# Substitutions in a nanobody directed at a BadM/Rrf2 family regulator

The nanobody (VHH) described here covers a patch of short strands and adjoining loops on a BadM/Rrf2 family transcriptional regulator from Desulfurellales. This surface mixes charged, polar and hydrophobic side chains. All structures and changes in binding come from computation, and none is measured in the laboratory.

Target sequence: MKKSPFDKISSPMYDLPMKFPTKVRYSLRLLIEIKNSNKPITLREVSEKTHISENYLKQLAAKLEKEKVIKGKKGPNGGYTILNPDFTLKELIDIFTGGVKLAPCMDDDYRCELMDICKARDIWSQLNKDIDKLFLSVKLKDF

Starting binder sequence: EVQLVESGGGLVQAGGSLRLSCVASGIISEDELLAWYRQPPGNERDWVATIIEDDKVYADSVKGRFTVSRDNAKNTLYLQMNSLEPEDTATYYCWDQENQIWGQGTLVTVSS

In silico complex, binder last:
């Protein structure tokens, strides 16, 4: 029996956020192309390889250059190169989000009546720390 | 073909200073990315510092202690290492991104 349109729209599994925001995912692809190039690579060249618009890549590159992850070279042999090969996936996520928060109680301004005795909060806090540690272990040089 | 030769390594006591040099056999332009790496005994090669134009970037473990610089008239890359610690013991390499070449390395040993 075919799934109804209602099943596709209202299923809790389909409503869960299963992927990072586009800025994080596309910045990862941008950095991979820059890292794998033996010479400076232009954003036009990255656009051709990734099918991400050059204008969107310019916004991402500007942020990453401000953070001193990459450097743009001018001129006919110009393009981008990696400044900081130790840059981490944790840092990439932080730049474009507020970090990974597994539950509302991981936010500093969240209030819950059970905060002081909540065992679930302890579980989420430990998992959040473990996930952050995992993302810290993934460095740009290893992409 | 450009060749890179590191020098200035040696034995130094903890807290001491050392200046490494990396001399290139060809012209190095200011817009070339140059870097220092180090390989501790029995370990992987680790990034230390990068210089391109007026930008300098350092690994967290050396920030505030090490300074990268270059003299384009002499085709030389420098690494000034201050407040050395035993953990800084490694073979230090310079790297030229445009030519994709490494030097042969210079050994730095920091004794406690």
């Amino acid at each position: 029996m075919k799934k109804s349109p209602f099943d596709k729209i209202s299923s809790p599994m389909y409503d869960l956020p299963m992927k990072f925001p586009t800025k994080v995912r596309y910045s990862l692809r941008l950095l991979i192309e820059i890292k794998n190039s033996n010479k400076p690579i232009t954003l036009r060249e990255v656009s051709e390889k990734t099918h991400i618009s050059e204008n969107y890549l310019k916004q991402l590159a500007a942020k990453l250059e401000k953070e001193k992850v990459i450097k743009g070279k001018k001129g006919p042999n110009g393009g981008y190169t990696i400044l900081n090969p130790d840059f981490t996936l944790k840092e990439l996520i932080d730049i474009f989000t507020g970090g990974v928060k597994l539950a509302p109680c991981m936010d500093d301004d969240y209030r819950c009546e059970l905060m002081d005795i909540c065992k679930a909060r302890d579980i989420w806090s430990q998992l959040n720390k473990d996930i952050d540690k995992l993302f810290l272990s993934v460095k740009l040089k290893d992409f | 073909e450009v060749q890179l030769v590191e020098s200035g390594g040696g034995l130094v006591q903890a807290g001491g200073s050392l200046r490494l040099s990396c001399v290139a056999s060809g012209i190095i332009s200011e817009d070339e990315l140059l870097a220092w790496y180090r390989q501790p005994p029995g370990n992987e090669r680790d990034w230390v510092a990068t210089i391109i134009e007026d930008d300098k970037v350092y690994a967290d473990s050396v920030k505030g202690r090490f300074t990268v610089s270059r003299d384009n008239a002499k085709n030389t890359l420098y690494l000034q290492m201050n407040s050395l610690e035993p953990e800084d013991t490694a073979t230090y390499y310079c790297w030229d991104q445009e030519n994709q070449i490494w030097g042969q390395g210079t050994l730095v040993t920091v004794s406690s």

Numbering is sequential along each chain and follows no antibody scheme. Residues belong to the binder unless marked as the target's. Each variant is made from, and compared with, the parent sequence, meaning the best design so far.

At the start, CDR2 lies against target Lys68, Lys71 and Leu83, while CDR1 meets target Lys73 and Thr81. CDR3 reaches target Asn38, and framework Trp47 rests on the target loop from Asn84 to Asp86.

## L33I

Leu33 in CDR1 rests against target Thr81. In the prediction, L33I seems unfavorable to binding, and leucine stays. The variant cannot be placed reliably on the target. Isoleucine branches closer to the backbone, which may spoil the fit despite its equal size.

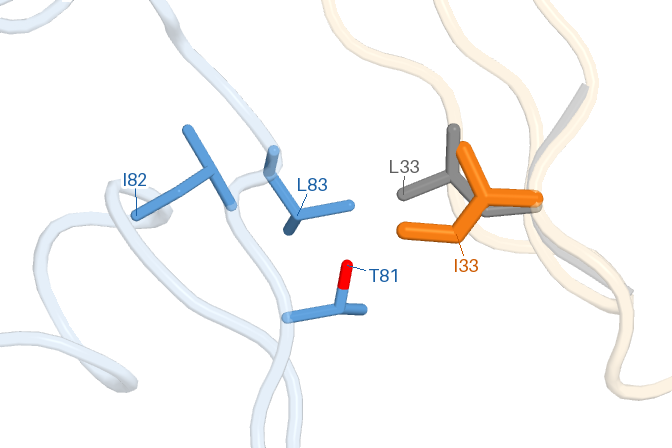
L33I overlaid on the parent pose near target Thr81, Ile82 and Leu83, with the old side chain gray, the new one orange and target residues blue. In every panel, a dashed line is a polar contact in that particular model; the description keeps to bonds found in a majority of the models.

## I52V+Q97K

Ile52 in CDR2 lies against target Lys71, and Gln97 in CDR3 only grazes target Asn38 and Thr81. I52V+Q97K is predicted to make the binder superior to the parent sequence, and both substitutions are carried forward. Val52 touches target Lys71 and Leu83. Lys97 hydrogen-bonds to the backbone of target Ser37, while Gln100 loses its bond to the backbone of target Asn38. Either substitution could account for the gain.

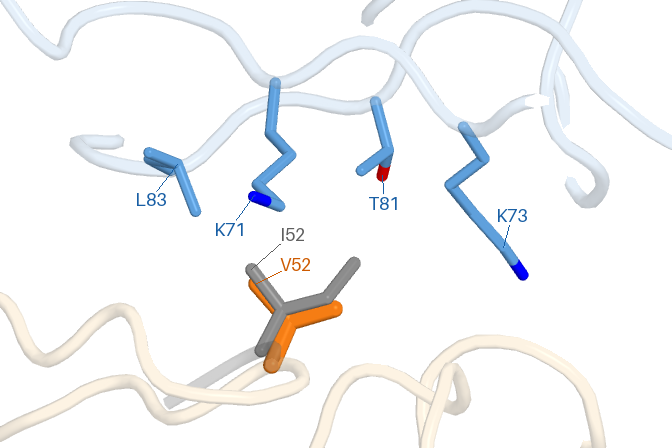
I52V beside target Lys71, Lys73, Thr81 and Leu83.

## V52F+D54E

Val52 contacts target Lys71 and Leu83, whereas nearby Asp54 has no lasting partner on the target. Computed affinity increases following V52F+D54E, and the pair joins the parent sequence. Phe52 spreads across target Lys71, Lys73, Thr81 and Leu83. Glu54 forms a salt bridge with target Lys71 as Glu53 loses its own. The broad ring and the longer acid may both contribute.

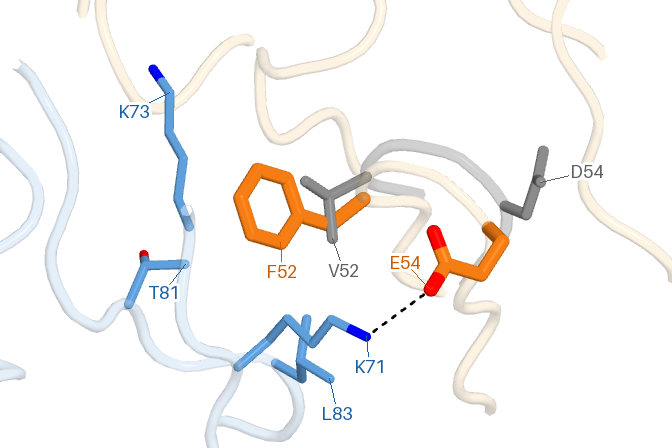
V52F+D54E with target Lys71, Lys73, Thr81 and Leu83.

## F52W+V57D

Phe52 spans target Lys71, Lys73, Thr81 and Leu83, and Val57 in CDR2 leans on target Lys68 and Leu83. The F52W+V57D variant is predicted to bind far worse and is discarded. No dependable binding arrangement emerges. Tryptophan may be too bulky, or aspartate poorly suited to the nonpolar target Leu83, but the effects cannot be separated.

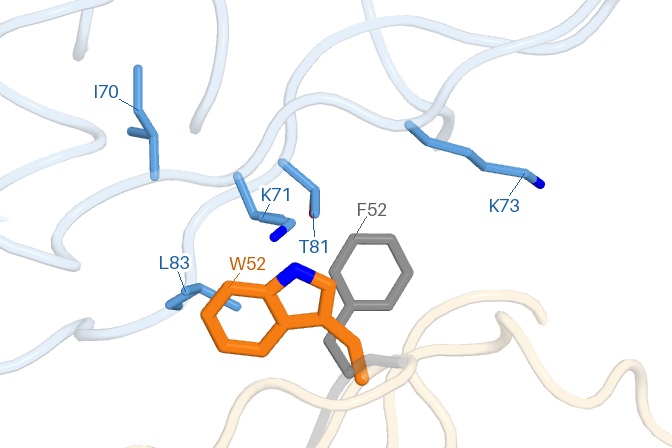
F52W overlaid on the parent pose near target Lys71, Lys73, Thr81 and Leu83.

## F52I

This substitution restores the starting isoleucine where Phe52 covers the target strands. Placed in the parent sequence, F52I seems strongly unfavorable to modelled binding, so phenylalanine stays. Ile52 touches only target Lys71, and the return of Glu53's salt bridge to that lysine does not compensate. The ring's wider coverage therefore appears important in its own right.

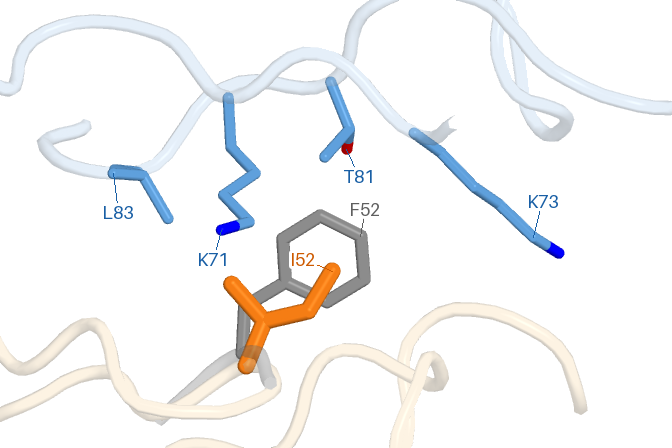
F52I among target Lys71, Lys73, Thr81 and Leu83.

## D55Y

Asp55 in CDR2 forms salt bridges with target Lys68 and Lys71 and sits against target Lys71 and Leu83. D55Y is expected to make the binder far inferior to the parent sequence and is dropped. The variant's position on the target is uncertain. Lost negative charge, added bulk or both could be responsible.

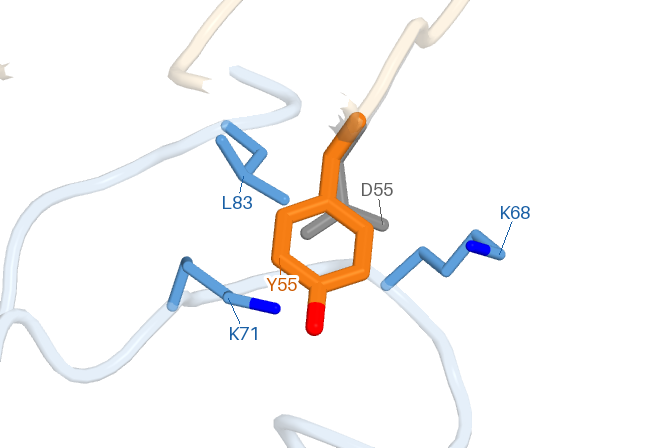
D55Y overlaid on the parent pose near target Lys68, Lys71 and Leu83.

## V57R

Val57 presents a small nonpolar surface to target Lys68 and Leu83. Predicted affinity decreases sharply following V57R, and valine is retained. No trustworthy complex is obtained. A long, positive arginine probably crowds this site and repels the nearby target lysines.

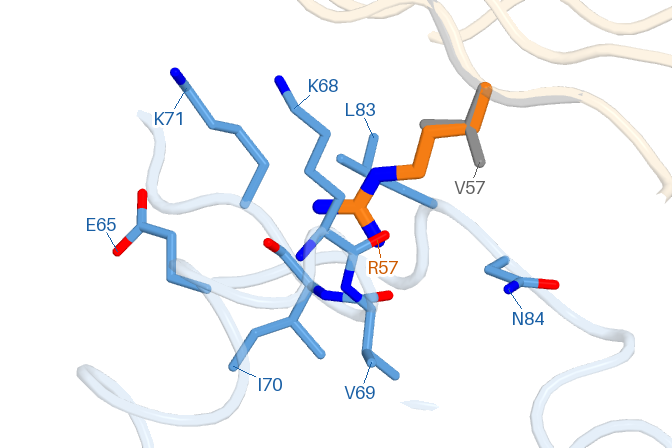
V57R overlaid on the parent pose, with target residues including Lys68, Lys71 and Leu83.

## D55N

Asp55, paired with target Lys68 and Lys71, is exchanged for its neutral amide counterpart. The D55N variant binds far worse in the prediction and is not kept. It has no well-defined placement. Because asparagine nearly preserves the shape, loss of charge is the simplest explanation for both this result and that of D55Y.

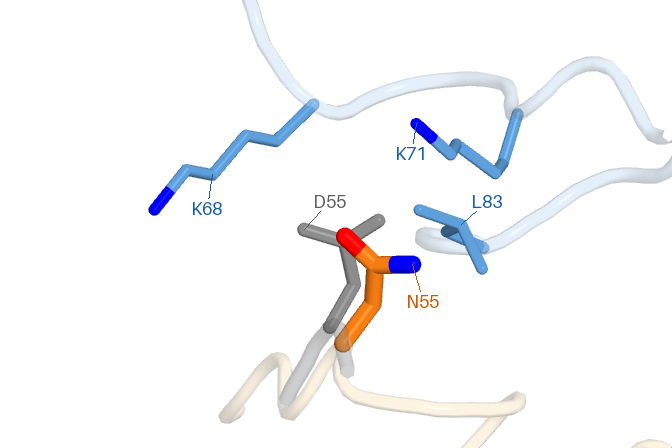
D55N beside target Lys68, Lys71 and Leu83.

## L33W

Leu33, in contact with target Thr81, is replaced by a large aromatic residue. L33W appears highly unfavorable to computed binding, and the parent sequence stands. The variant's contacts cannot be assigned with confidence. Together with L33I, this suggests that the site requires a particular shape as well as hydrophobicity.

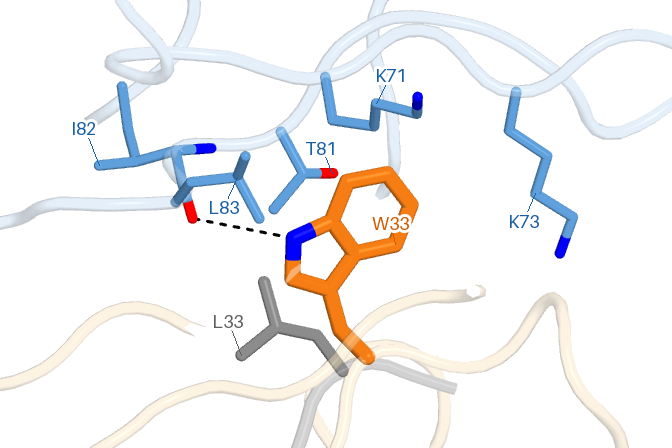
L33W near target Lys71, Lys73, Thr81, Ile82 and Leu83.

## F52G

This substitution removes the side chain that covers target Lys71, Lys73, Thr81 and Leu83. F52G is predicted to leave the binder greatly inferior to the parent sequence and is rejected. Gly52 holds no persistent contact, and the nanobody docks differently. The ring plausibly helps fix the binder's position on the target.

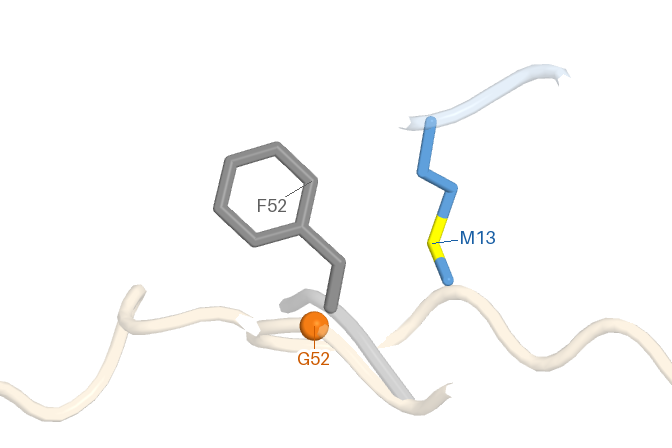
F52G, with the parent binder overlaid on the variant's pose near target Met13.

## K97S

Lys97 donates a hydrogen bond to the backbone of target Ser37. Modelled affinity falls steeply following K97S, so lysine remains. Ser97 makes no stable contact, and a new salt bridge between binder Asp46 and target Lys141 does not offset the loss. Serine is probably too short to reach the target loop.

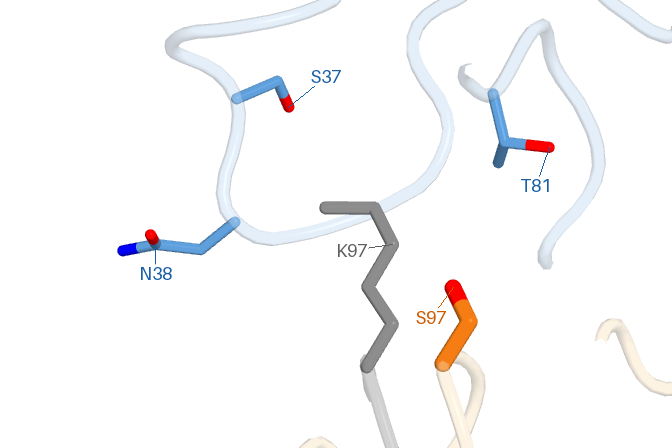
K97S with target Ser37, Asn38 and Thr81.

## E53Q

Glu53 in CDR2 only brushes target Lys71 and Lys73. The E53Q variant is predicted to bind better and becomes the parent sequence. Gln53 skims the same residues and target Gly72, so the contacts do not explain the gain. With Glu54 and Asp55 already engaging target Lys71, another charge here may be unnecessary.

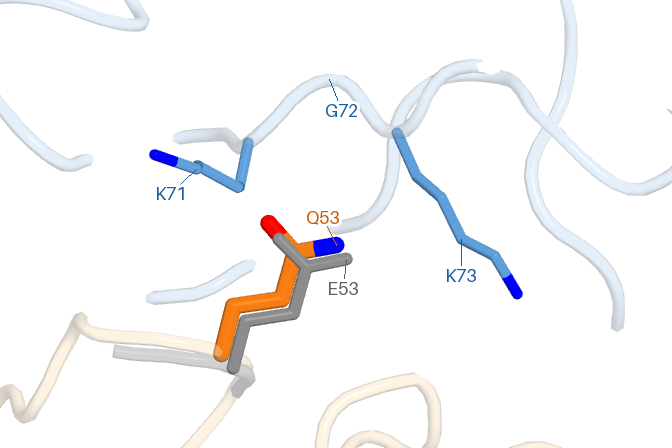
E53Q beside target Lys71, Gly72 and Lys73.

## K56A

Lys56 lies in CDR2 but has no sustained contact with the target. K56A seems inconsequential for predicted binding, and the parent sequence is unchanged. Ala56 likewise stays clear of the target. Asp55's contact with target Leu83 and Lys97's hydrogen bond to target Ser37 both disappear, which suggests that this bond alone does not explain the value of Lys97.

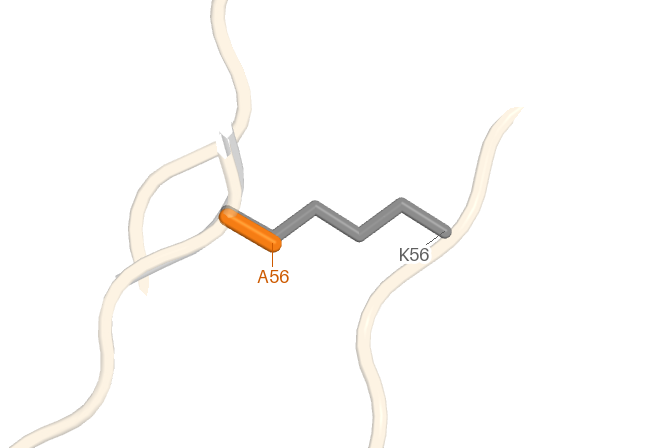
K56A, with no target residue close enough to be drawn.

## L33E+F52Y+D55Y

Leu33 meets target Thr81, Phe52 covers the target strands, and Asp55 pairs with target Lys68 and Lys71. L33E+F52Y+D55Y is expected to make the binder far inferior to the parent sequence, and none of the substitutions is kept. The modelled complex is unreliable. D55Y is very damaging alone, so little can be inferred about the other two.

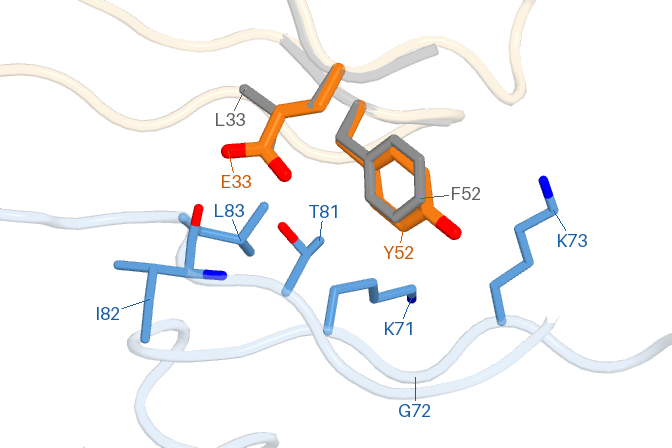
F52Y and L33E overlaid on the parent pose near target Lys71 to Lys73 and Thr81 to Leu83.

## D31H+K97I

Asp31 in CDR1 lies against target Lys73, and Lys97 bonds to the backbone of target Ser37. Computed affinity decreases greatly following D31H+K97I, and the pair is discarded. His31 loses steady contact, and Ile97 merely grazes target Thr81 and Ile82. Glu98 now meets target Lys73, but Phe52 leaves target Thr81 and Glu54 loses its salt bridge to target Lys71. The disturbance thus seems to spread into CDR2, though either substitution could cause it.

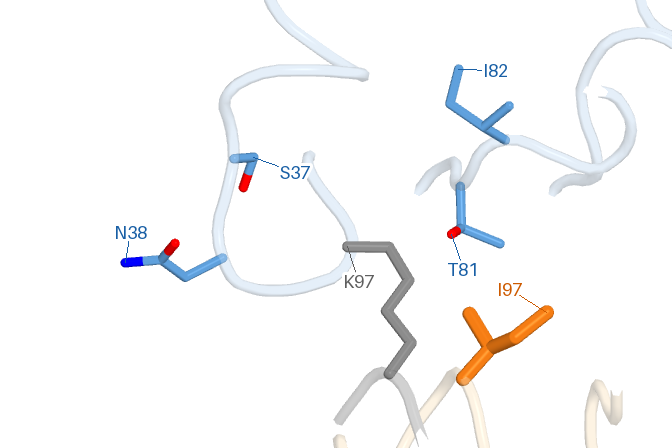
K97I near target Ser37, Asn38, Thr81 and Ile82.

## E32I+K56A+N99R

Glu32 in CDR1, Lys56 in CDR2 and Asn99 in CDR3 all lack persistent target contacts. The E32I+K56A+N99R variant is predicted to bind better, and all three substitutions are carried forward. The new side chains also make no lasting contact, leaving the gain unexplained. Since K56A is about neutral alone, an indirect effect involving position 32 or 99, perhaps on loop shape, is plausible.

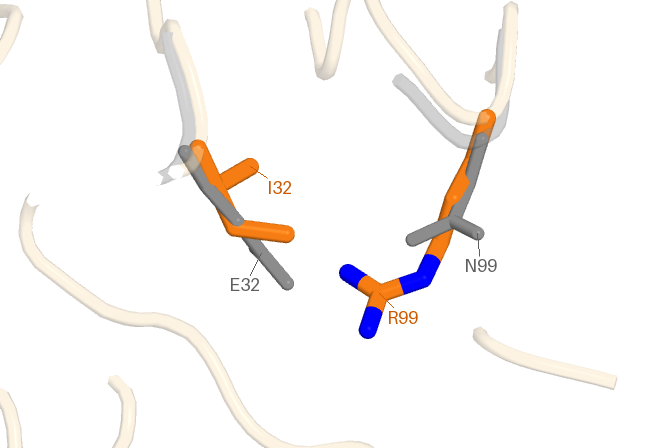
E32I and N99R, with no target residue close enough to be drawn.

## E32I+I52F+E53Q+D54E+K56A+Q97K+N99R

The best design overall carries these substitutions relative to the start. It is predicted to bind far better than the starting nanobody, and its interface is modelled with confidence.

Final binder sequence: EVQLVESGGGLVQAGGSLRLSCVASGIISEDILLAWYRQPPGNERDWVATIFQEDAVYADSVKGRFTVSRDNAKNTLYLQMNSLEPEDTATYYCWDKERQIWGQGTLVTVSS

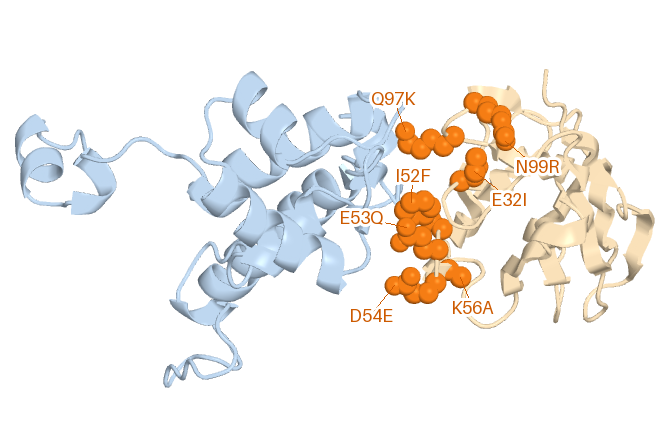
The whole final complex, with the target pale blue, the binder pale orange and side chains that differ from the start as orange spheres.

## What the predictions favor on this surface

The predictions favor a hydrophobic center with well-placed acids beside it. Phenylalanine at binder position 52 covers target Lys71, Lys73, Thr81 and Leu83, where isoleucine and glycine fare much worse. Aspartate at 55 pairs with target Lys68 and Lys71, and even a neutral residue of similar shape is strongly disfavored. Glu54 adds a salt bridge to target Lys71, although its contribution is never isolated. Negative charge is not favored everywhere, since glutamine is preferred to glutamate at 53.

Around this center, the favored residues are leucine at 33 against target Thr81, compact nonpolar valine at 57 against target Lys68 and Leu83, and a long lysine at 97 reaching target Ser37. Trp47 on the target's Asn84 to Asp86 loop and Thr50, hydrogen-bonded to the backbone of target Leu83, are part of both the starting and final interfaces but are never varied.

The predictions argue against shrinking position 52, neutralizing 55, placing arginine at 57, shortening 97, or giving 33 a bulkier or differently branched side chain.